User: A tryptophan stands out on a helix in this target's site, which also includes a methionine-bearing strand and several loops. The target is a semialdehyde dehydrogenase NAD-binding domain-containing protein.

Target sequence: MKVALVGASGNAGSELLKELVSRGHSVTAIARDTSKIAAAKNVKIESVDANDKSALADALKGNDVVISALPFSKSDPELLLAAIKAAAVPRYLVVGGAASLYAPGTTQRLVDSGQIPEEWMPEVGGGVRFFDRLKQEGELNWTFLSPSMMFVPGDRTGTFRLGKDELLVAPDGNSSISFADYAIAMVDELEQPAHSRQRFTVGY

Starting minibinder: QTEADRKEMKKLMKKFKKFFEAQVKEMEKTADKKAKKMIKEAKKQYKVLKKQYKQGYENDYLPGFMFAITYLVQQIKKYQAQ

A model of the two together, with the target as the first chain:
Amino acid sequence: MKVALVGASGNAGSELLKELVSRGHSVTAIARDTSKIAAAKNVKIESVDANDKSALADALKGNDVVISALPFSKSDPELLLAAIKAAAVPRYLVVGGAASLYAPGTTQRLVDSGQIPEEWMPEVGGGVRFFDRLKQEGELNWTFLSPSMMFVPGDRTGTFRLGKDELLVAPDGNSSISFADYAIAMVDELEQPAHSRQRFTVGY
Amino acid sequence: QTEADRKEMKKLMKKFKKFFEAQVKEMEKTADKKAKKMIKEAKKQYKVLKKQYKQGYENDYLPGFMFAITYLVQQIKKYQAQ
Repeated sequence: MKVALVGASGNAGSELLKELVSRGHSVTAIARDTSKIAAAKNVKIESVDANDKSALADALKGNDVVISALPFSKSDPELLLAAIKAAAVPRYLVVGGAASLYAPGTTQRLVDSGQIPEEWMPEVGGGVRFFDRLKQEGELNWTFLSPSMMFVPGDRTGTFRLGKDELLVAPDGNSSISFADYAIAMVDELEQPAHSRQRFTVGY
Repeated sequence: QTEADRKEMKKLMKKFKKFFEAQVKEMEKTADKKAKKMIKEAKKQYKVLKKQYKQGYENDYLPGFMFAITYLVQQIKKYQAQ
């Protein structure tokens, strides 16, 4: 497939790029600073400010799907959605956040469980607002993949669980997923859509 | 961009350090054996956060990692309040 990857140089974005390339997809790798993006046969590198709607739309054109892996504190869902629509790309996968997931066995979102310092809220609350905006999106075929609580560097094991709206917690009490295994789950969804206009989650 | 982002993240890391150290000190005052194990795990995650910061992990996930550690602190406090 032809994939536009926005935020290709970030932590999740770089692992997504590796996974997409290894599976033979053609990738337009989009980042503001592209100096860290490894050259590869099926990778087109575009230095674009994702907040420049027109430039972003131009870079997205001709792709089958957009994947965004941007910090929520530095991205505007209205701008991203508008750029994707202007590029006529019908499908949008989002590297999500965990804070809109429910605490295990409850219907209380993690963001609502206790006092969260305001200093975290630009990113944490941004992810919740991004998800809430996607739920109102009627044109694009969006999917929002929430990581587990600990979203960290780690091995590519290929062994993980999928869930819907509840935070996944392993038998040892930890909630985690590596960037590498997260990338497997995202590209699996890309290749075999199971969560159209839905959120799902991944964890050990 | 990158310089402004690094300056903001450095400031955030400094605030998080103060927050976390204060929370650990408070929790240790009344920690039983189980709470001590939970605090040890939270300290381990804080060391991982610091390592990621030094390795250049910045914008995407450090605030999310801070949120995750804050959530661990809240769970310890909830346990201690029973």

How does a binder mutant with Gln1Ser and Tyr57Leu compare?

Reply: All structures and effects here come from computation, with nothing measured in the laboratory. The binder's terminal Gln1 rests against target Arg32, and its loop residue Tyr57 against target Asn11 and Pro153. Predicted affinity is about the same, so the start remains the running best. Ser1 only grazes Arg32 and Leu57 has no lasting partner, suggesting that the original contacts contribute little.

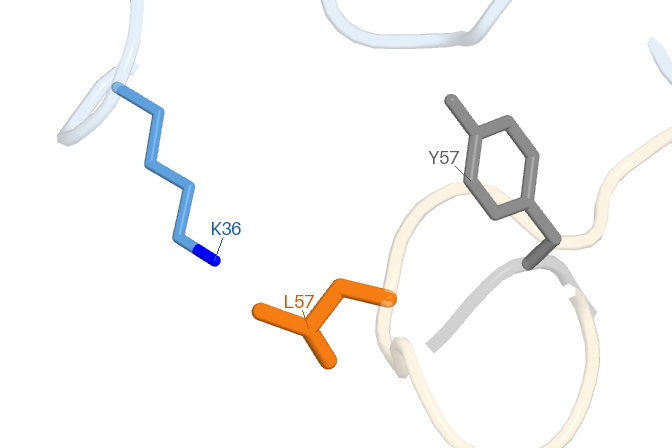
Tyr57Leu near target Lys36, with the old binder overlaid on the new pose, the old side chain gray, the new one orange and target residues blue. Each close-up shows one of several predicted models, with close polar atoms joined by dashes; the text counts only contacts that most of the models share.

User: What about Asp60Glu with Phe67Ser?

Reply: Both sit in binder helix 3. Asp60 meets target Gly10 and hydrogen-bonds to Asn11's backbone, while Phe67 nestles among target Ala99, Leu110, Ile116, Val124 and Met149. This mutant is a far poorer predicted binder. It cannot be placed reliably on the target. Emptying that hydrophobic pocket is a plausible cause, though the swaps cannot be separated.

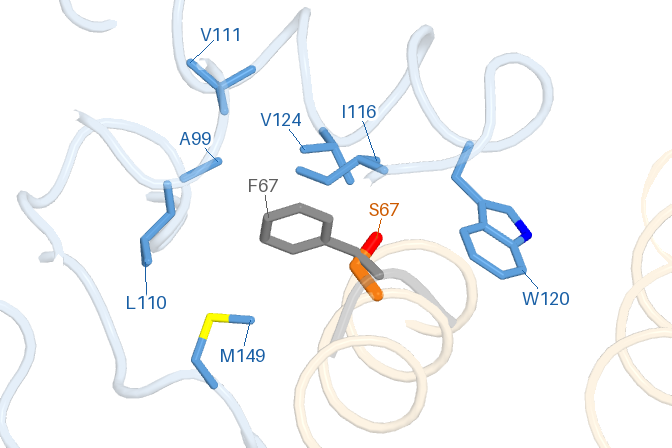
Phe67Ser among target Ala99, Leu110, Ile116, Val124 and Met149.

User: And Glu41Leu?

Reply: Glu41, in binder helix 2, just brushes target Asn174. Predicted affinity is much higher, and this mutant becomes the running best. Leu41 lies against target Gly173 and Asn174, while binder Gln45 gains a hydrogen bond to Asn174 and binder Val48 reaches target Met150. Leucine probably lets the helix settle here without the cost of stripping water from a charge.

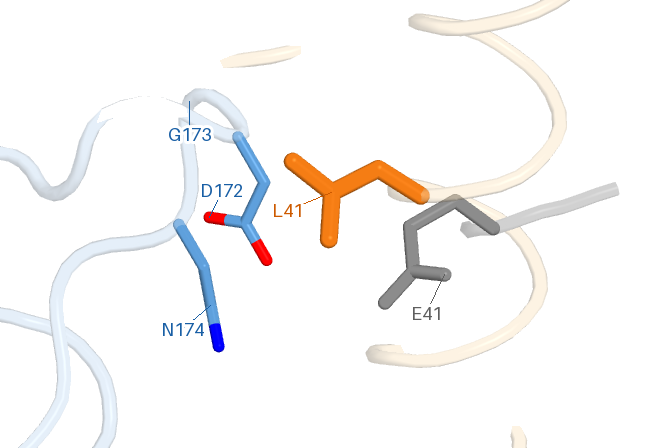
Glu41Leu beside target Asp172, Gly173 and Asn174.

User: What does Tyr71Arg do?

Reply: Tyr71, in helix 3, leans on target Leu110 and Met149. The swap makes a much poorer predicted binder. Arginine keeps both neighbours and hydrogen-bonds to target Ser113, but binder Gln74 loses its bond to the target's Gln115 backbone. This nonpolar patch seems to suit a ring better than a charge.

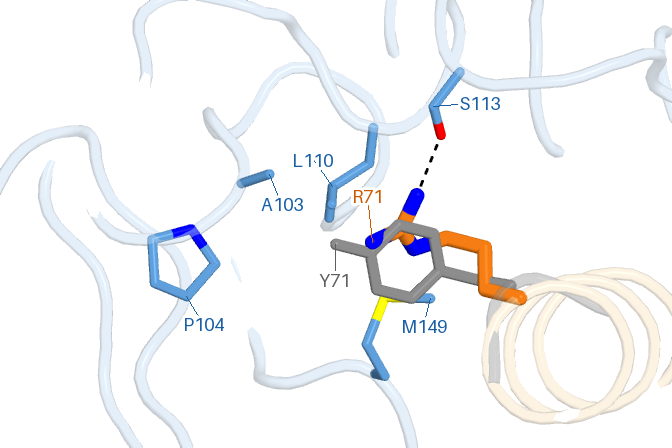
Tyr71Arg with target Leu110, Ser113 and Met149.

User: How does Phe65Arg fare?

Reply: Phe65, also in helix 3, covers the target strand at Met150, Phe151 and Val152. Predicted affinity is lower. Arg65 retains Met150 and hydrogen-bonds to Phe151's backbone but loses Val152. The new bond probably fails to repay putting a charge on a greasy surface.

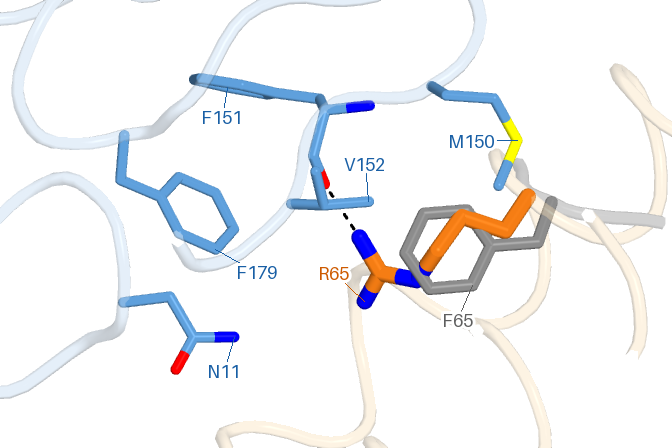
Phe65Arg beside target Met150, Phe151 and Val152.

User: Suppose Phe65Met comes with Ala68Val?

Reply: Phe65 lies along that strand, and binder Ala68, a turn away, meets target Met149 and Met150. Together the swaps give much lower predicted affinity. Met65 still reaches target Met150 and Val152, and Val68 keeps alanine's partners. Branched valine may crowd a tight spot, although losing the ring could also matter.

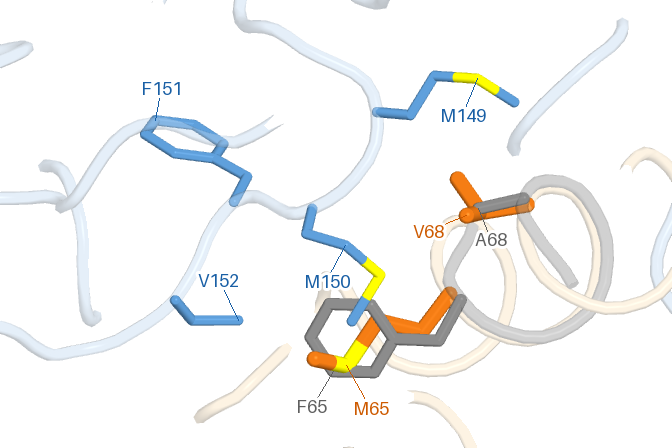
Phe65Met and Ala68Val with target Met149, Met150, Phe151 and Val152.

User: What happens with Tyr57Asp and Glu58Tyr?

Reply: In the running best, this binder loop has no stable contact through Tyr57, while Glu58 touches target Gly10 and Asn11, bonding to the latter's backbone. Predicted affinity hardly moves, and neither swap is kept. Asp57 stays unengaged and Tyr58 skims target Lys74. Binder Tyr61 picks up target Asn11 and Phe179, which may compensate.

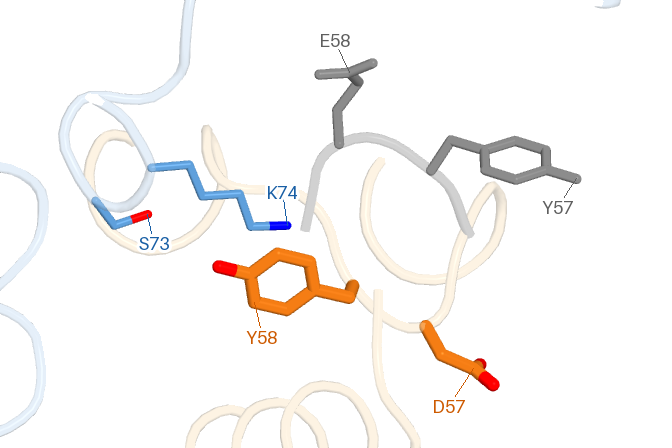
Glu58Tyr and Tyr57Asp with target Ser73 and Lys74, the old binder overlaid on the new pose.

User: And Phe65Asp with Phe67Leu?

Reply: Phe65 covers the target strand, and Phe67 fills the pocket, now touching target Val111 too. The result is a far poorer predicted binder. Asp65 meets target Met150 and bonds to Phe151's backbone, while Leu67 reaches only target Trp120 and Met149. Both the added charge and the underfilled pocket could be responsible.

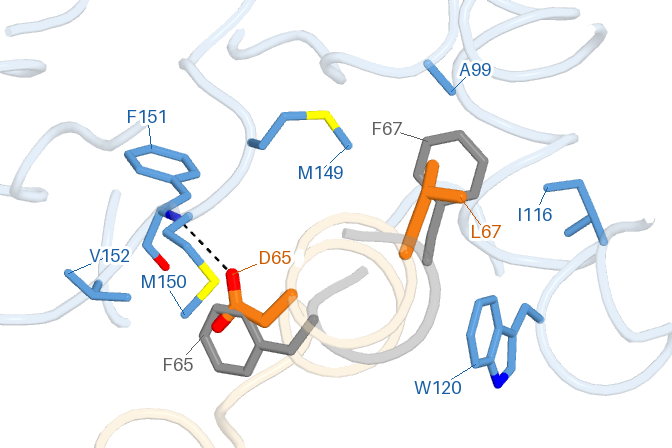
Phe67Leu and Phe65Asp with target Trp120, Met149, Met150 and Phe151.

User: How about Leu12Phe with Leu41Arg?

Reply: Leu12, in helix 1, touches target Glu119, and Leu41 touches target Gly173 and Asn174. This pair lowers predicted affinity. Both replacements keep those partners, but the binder's Gln45 hydrogen bond and Val48 contact that arrived with Leu41 disappear. That hints that charge is unwelcome at position 41, without clearing Phe12.

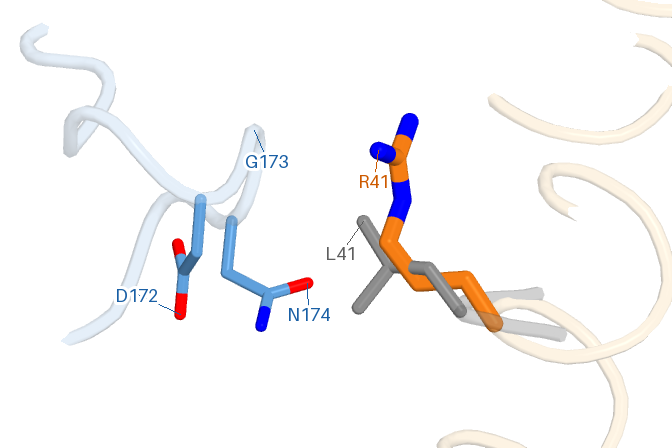
Leu41Arg beside target Asp172, Gly173 and Asn174.

User: What does Phe67Ile do alone?

Reply: The binder's ring contacts target Ala99, Leu110, Val111, Ile116, Val124 and Met149. With isoleucine, predicted affinity is far lower. Ile67 reaches just target Ile116, Trp120 and Val124. Hydrophobicity alone is apparently insufficient, and the pocket likely needs the ring's length and flat shape.

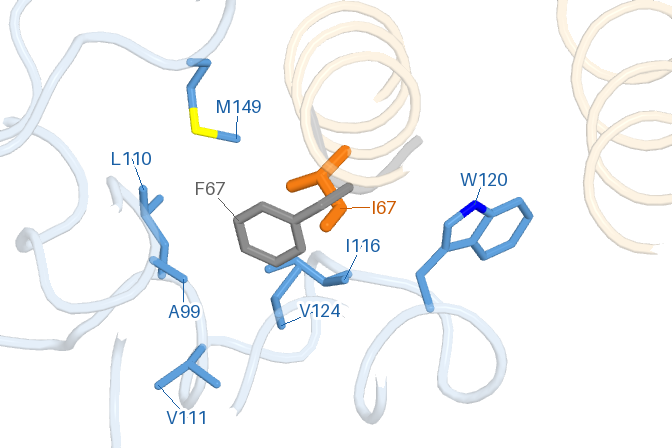
Phe67Ile among target Ala99, Leu110, Val111, Ile116, Trp120, Val124 and Met149.

User: And Ala68His?

Reply: Ala68 sets its methyl group against target Met149 and Met150. The mutant is a much poorer predicted binder. Histidine touches both methionines, but binder Phe65 loses target Phe151. Limited room would explain both this and the mutant containing Val68.

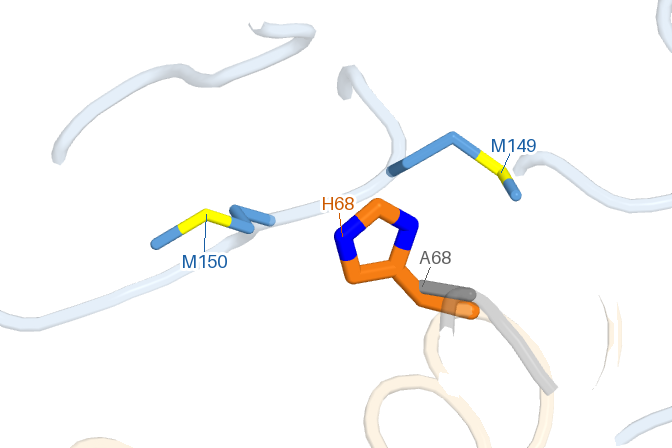
Ala68His beside target Met149 and Met150.

User: What comes of Asp5Leu with Phe16Asn?

Reply: In helix 1, Asp5 forms a salt bridge with target Lys74, and Phe16 rests on target Trp120. Predicted affinity is much lower. No dependable bound arrangement emerges, so the new contacts are unknown. Removing the charge pair, the aromatic contact or both may be the cause.

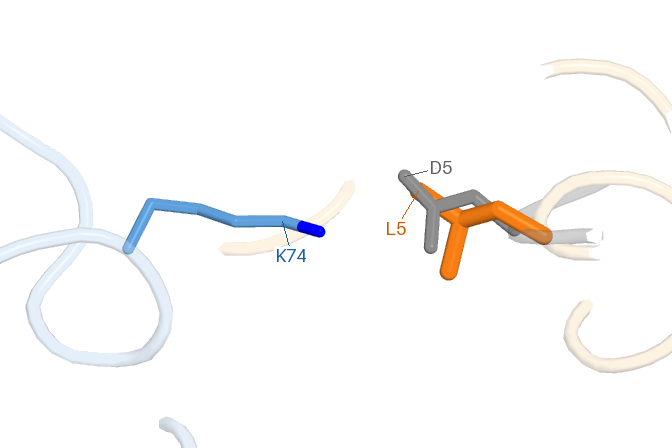
Asp5Leu near target Lys74, with the mutant overlaid on the earlier design's pose.

User: How does Gln52Leu compare?

Reply: Gln52, in helix 2, lies against target Pro153. This mutant is a better predicted binder, so Leu52 joins Leu41 in the running best. Leucine keeps the same partner, and binder Phe67 gains target Trp120. A nonpolar side chain probably matches proline's hydrocarbon ring better than an amide does.

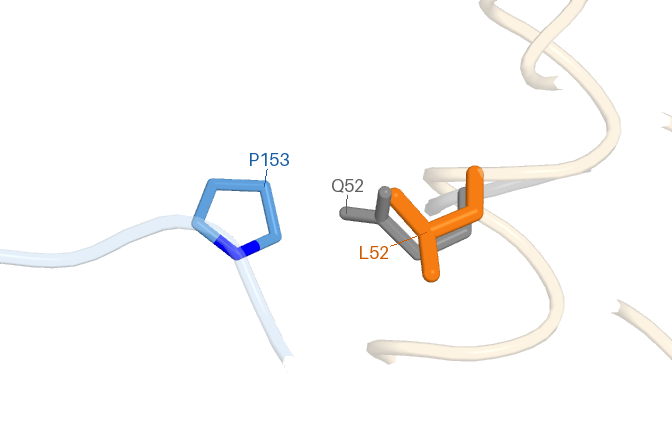
Gln52Leu beside target Pro153.

User: What about Pro63Ile with Phe65Val?

Reply: Pro63, early in helix 3, touches target Trp120, while Phe65 spans target Met150 to Val152. Predicted affinity is higher, and both swaps enter the running best. Ile63 contacts target Trp120 and Glu123, Val65 keeps only Met150, and binder Leu52 gains Val152. Isoleucine may fit the target helix better while valine keeps the strand contact nonpolar, but neither earns the credit alone.

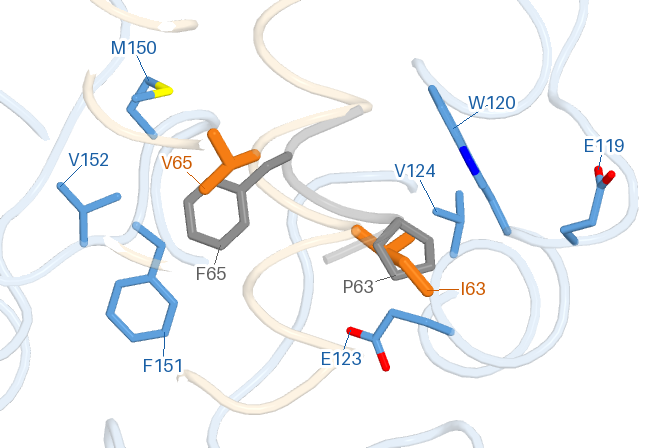
Pro63Ile and Phe65Val with target Trp120, Glu123, Met150 and Val152.

User: And Gln45Lys with Tyr57Leu?

Reply: Gln45, in helix 2, touches target Met150 and hydrogen-bonds to Asn174. Tyr57 now meets target Asn11, Pro153 and Phe179. Predicted affinity is essentially unchanged, and the running best stands. Both replacements reproduce those contacts, so they seem able to do the same jobs.

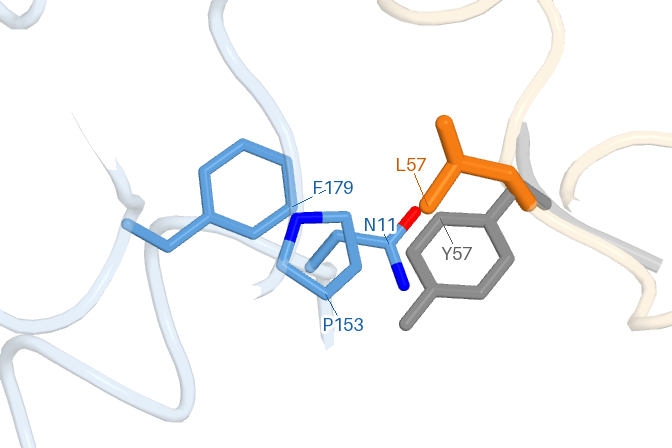
Tyr57Leu with target Asn11, Pro153 and Phe179.

User: What does Tyr61Gln do?

Reply: Tyr61, in helix 3, sits among target Asn11, Ala12, Phe151 and Phe179. The mutant is a comparable predicted binder and is not carried forward. Gln61 hydrogen-bonds to Asn11 and the Phe151 backbone, perhaps offsetting the lost ring contacts.

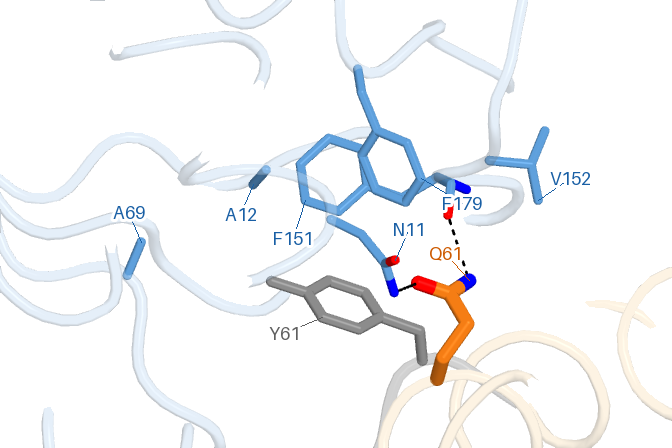
Tyr61Gln among target Asn11, Ala12, Phe151 and Phe179.

User: How about Glu8Asn?

Reply: Glu8, in helix 1, scarcely reaches target Glu119. Predicted affinity stays level, so Glu8 remains. Asn8 finds no consistent partner, as might be expected at the interface's edge.

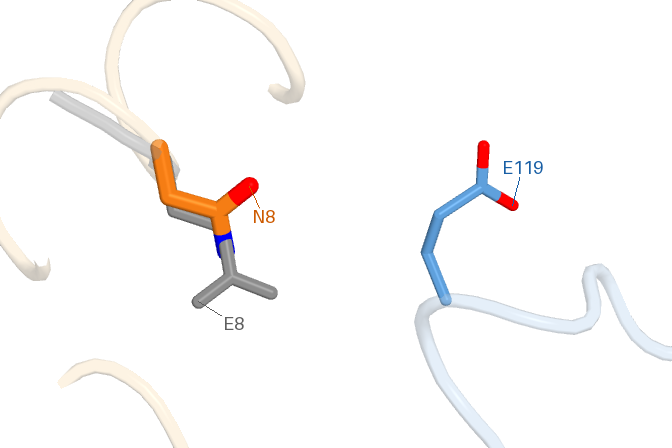
Glu8Asn near target Glu119.

User: And Gln74Ile?

Reply: Gln74, in helix 3, lightly brushes target Ser113, Gly114 and Gln115. There is no appreciable change in predicted affinity, and the swap is left out. Ile74 only skims Ser113 and Gly114, probably burying too little surface to matter.

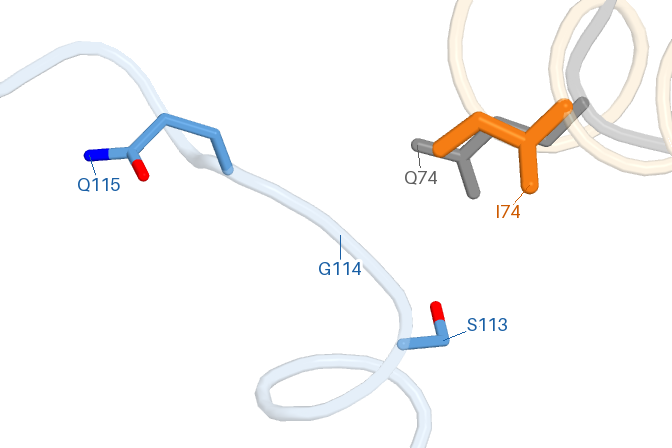
Gln74Ile near target Ser113, Gly114 and Gln115.

User: Which design ranks highest overall?

Reply: The mutant carrying Glu41Leu, Gln52Leu, Pro63Ile and Phe65Val. It is a far better predicted binder than the start, with a confidently modelled interface.

Its sequence: QTEADRKEMKKLMKKFKKFFEAQVKEMEKTADKKAKKMIKLAKKQYKVLKKLYKQGYENDYLIGVMFAITYLVQQIKKYQAQ

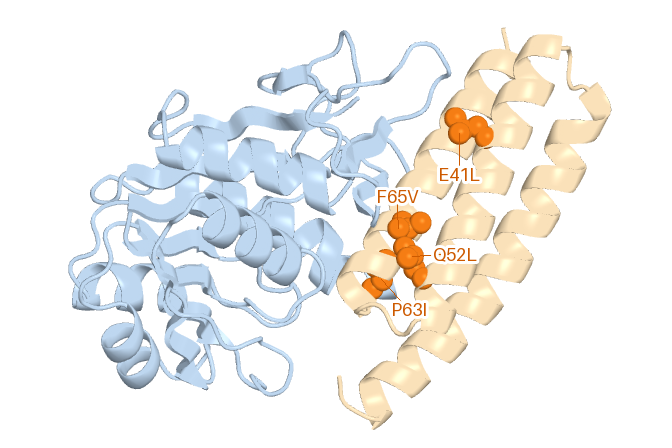
The whole final complex, with the target pale blue, the binder pale orange and side chains that differ from the start as orange spheres.

User: So what does this target want from a binder?

Reply: The predictions favor a closely fitted, largely nonpolar face on binder helix 3. That means phenylalanine at 67 for the pocket lined by target Leu110, Ile116 and Val124, small alanine at 68 against target Met149 and Met150, and tyrosine at 71 over Leu110 and Met149. Binder position 65 can do without a ring, at least when valine there accompanies isoleucine at 63.

On helix 2, they favor leucine at 41, against target Gly173 and Asn174, and at 52, against target Pro153. On helix 1, they support keeping Asp5 opposite target Lys74 and Phe16 on target Trp120, although those two are only changed together. Binder positions 1, 8, 45, 57, 58, 61 and 74 tolerate the swaps tried.

The predictions disfavor charge at binder positions 41, 65 and 71, extra bulk at 68, and smaller side chains at 67. An added hydrogen bond is not expected to make up for placing a charge on this target's hydrophobic patches.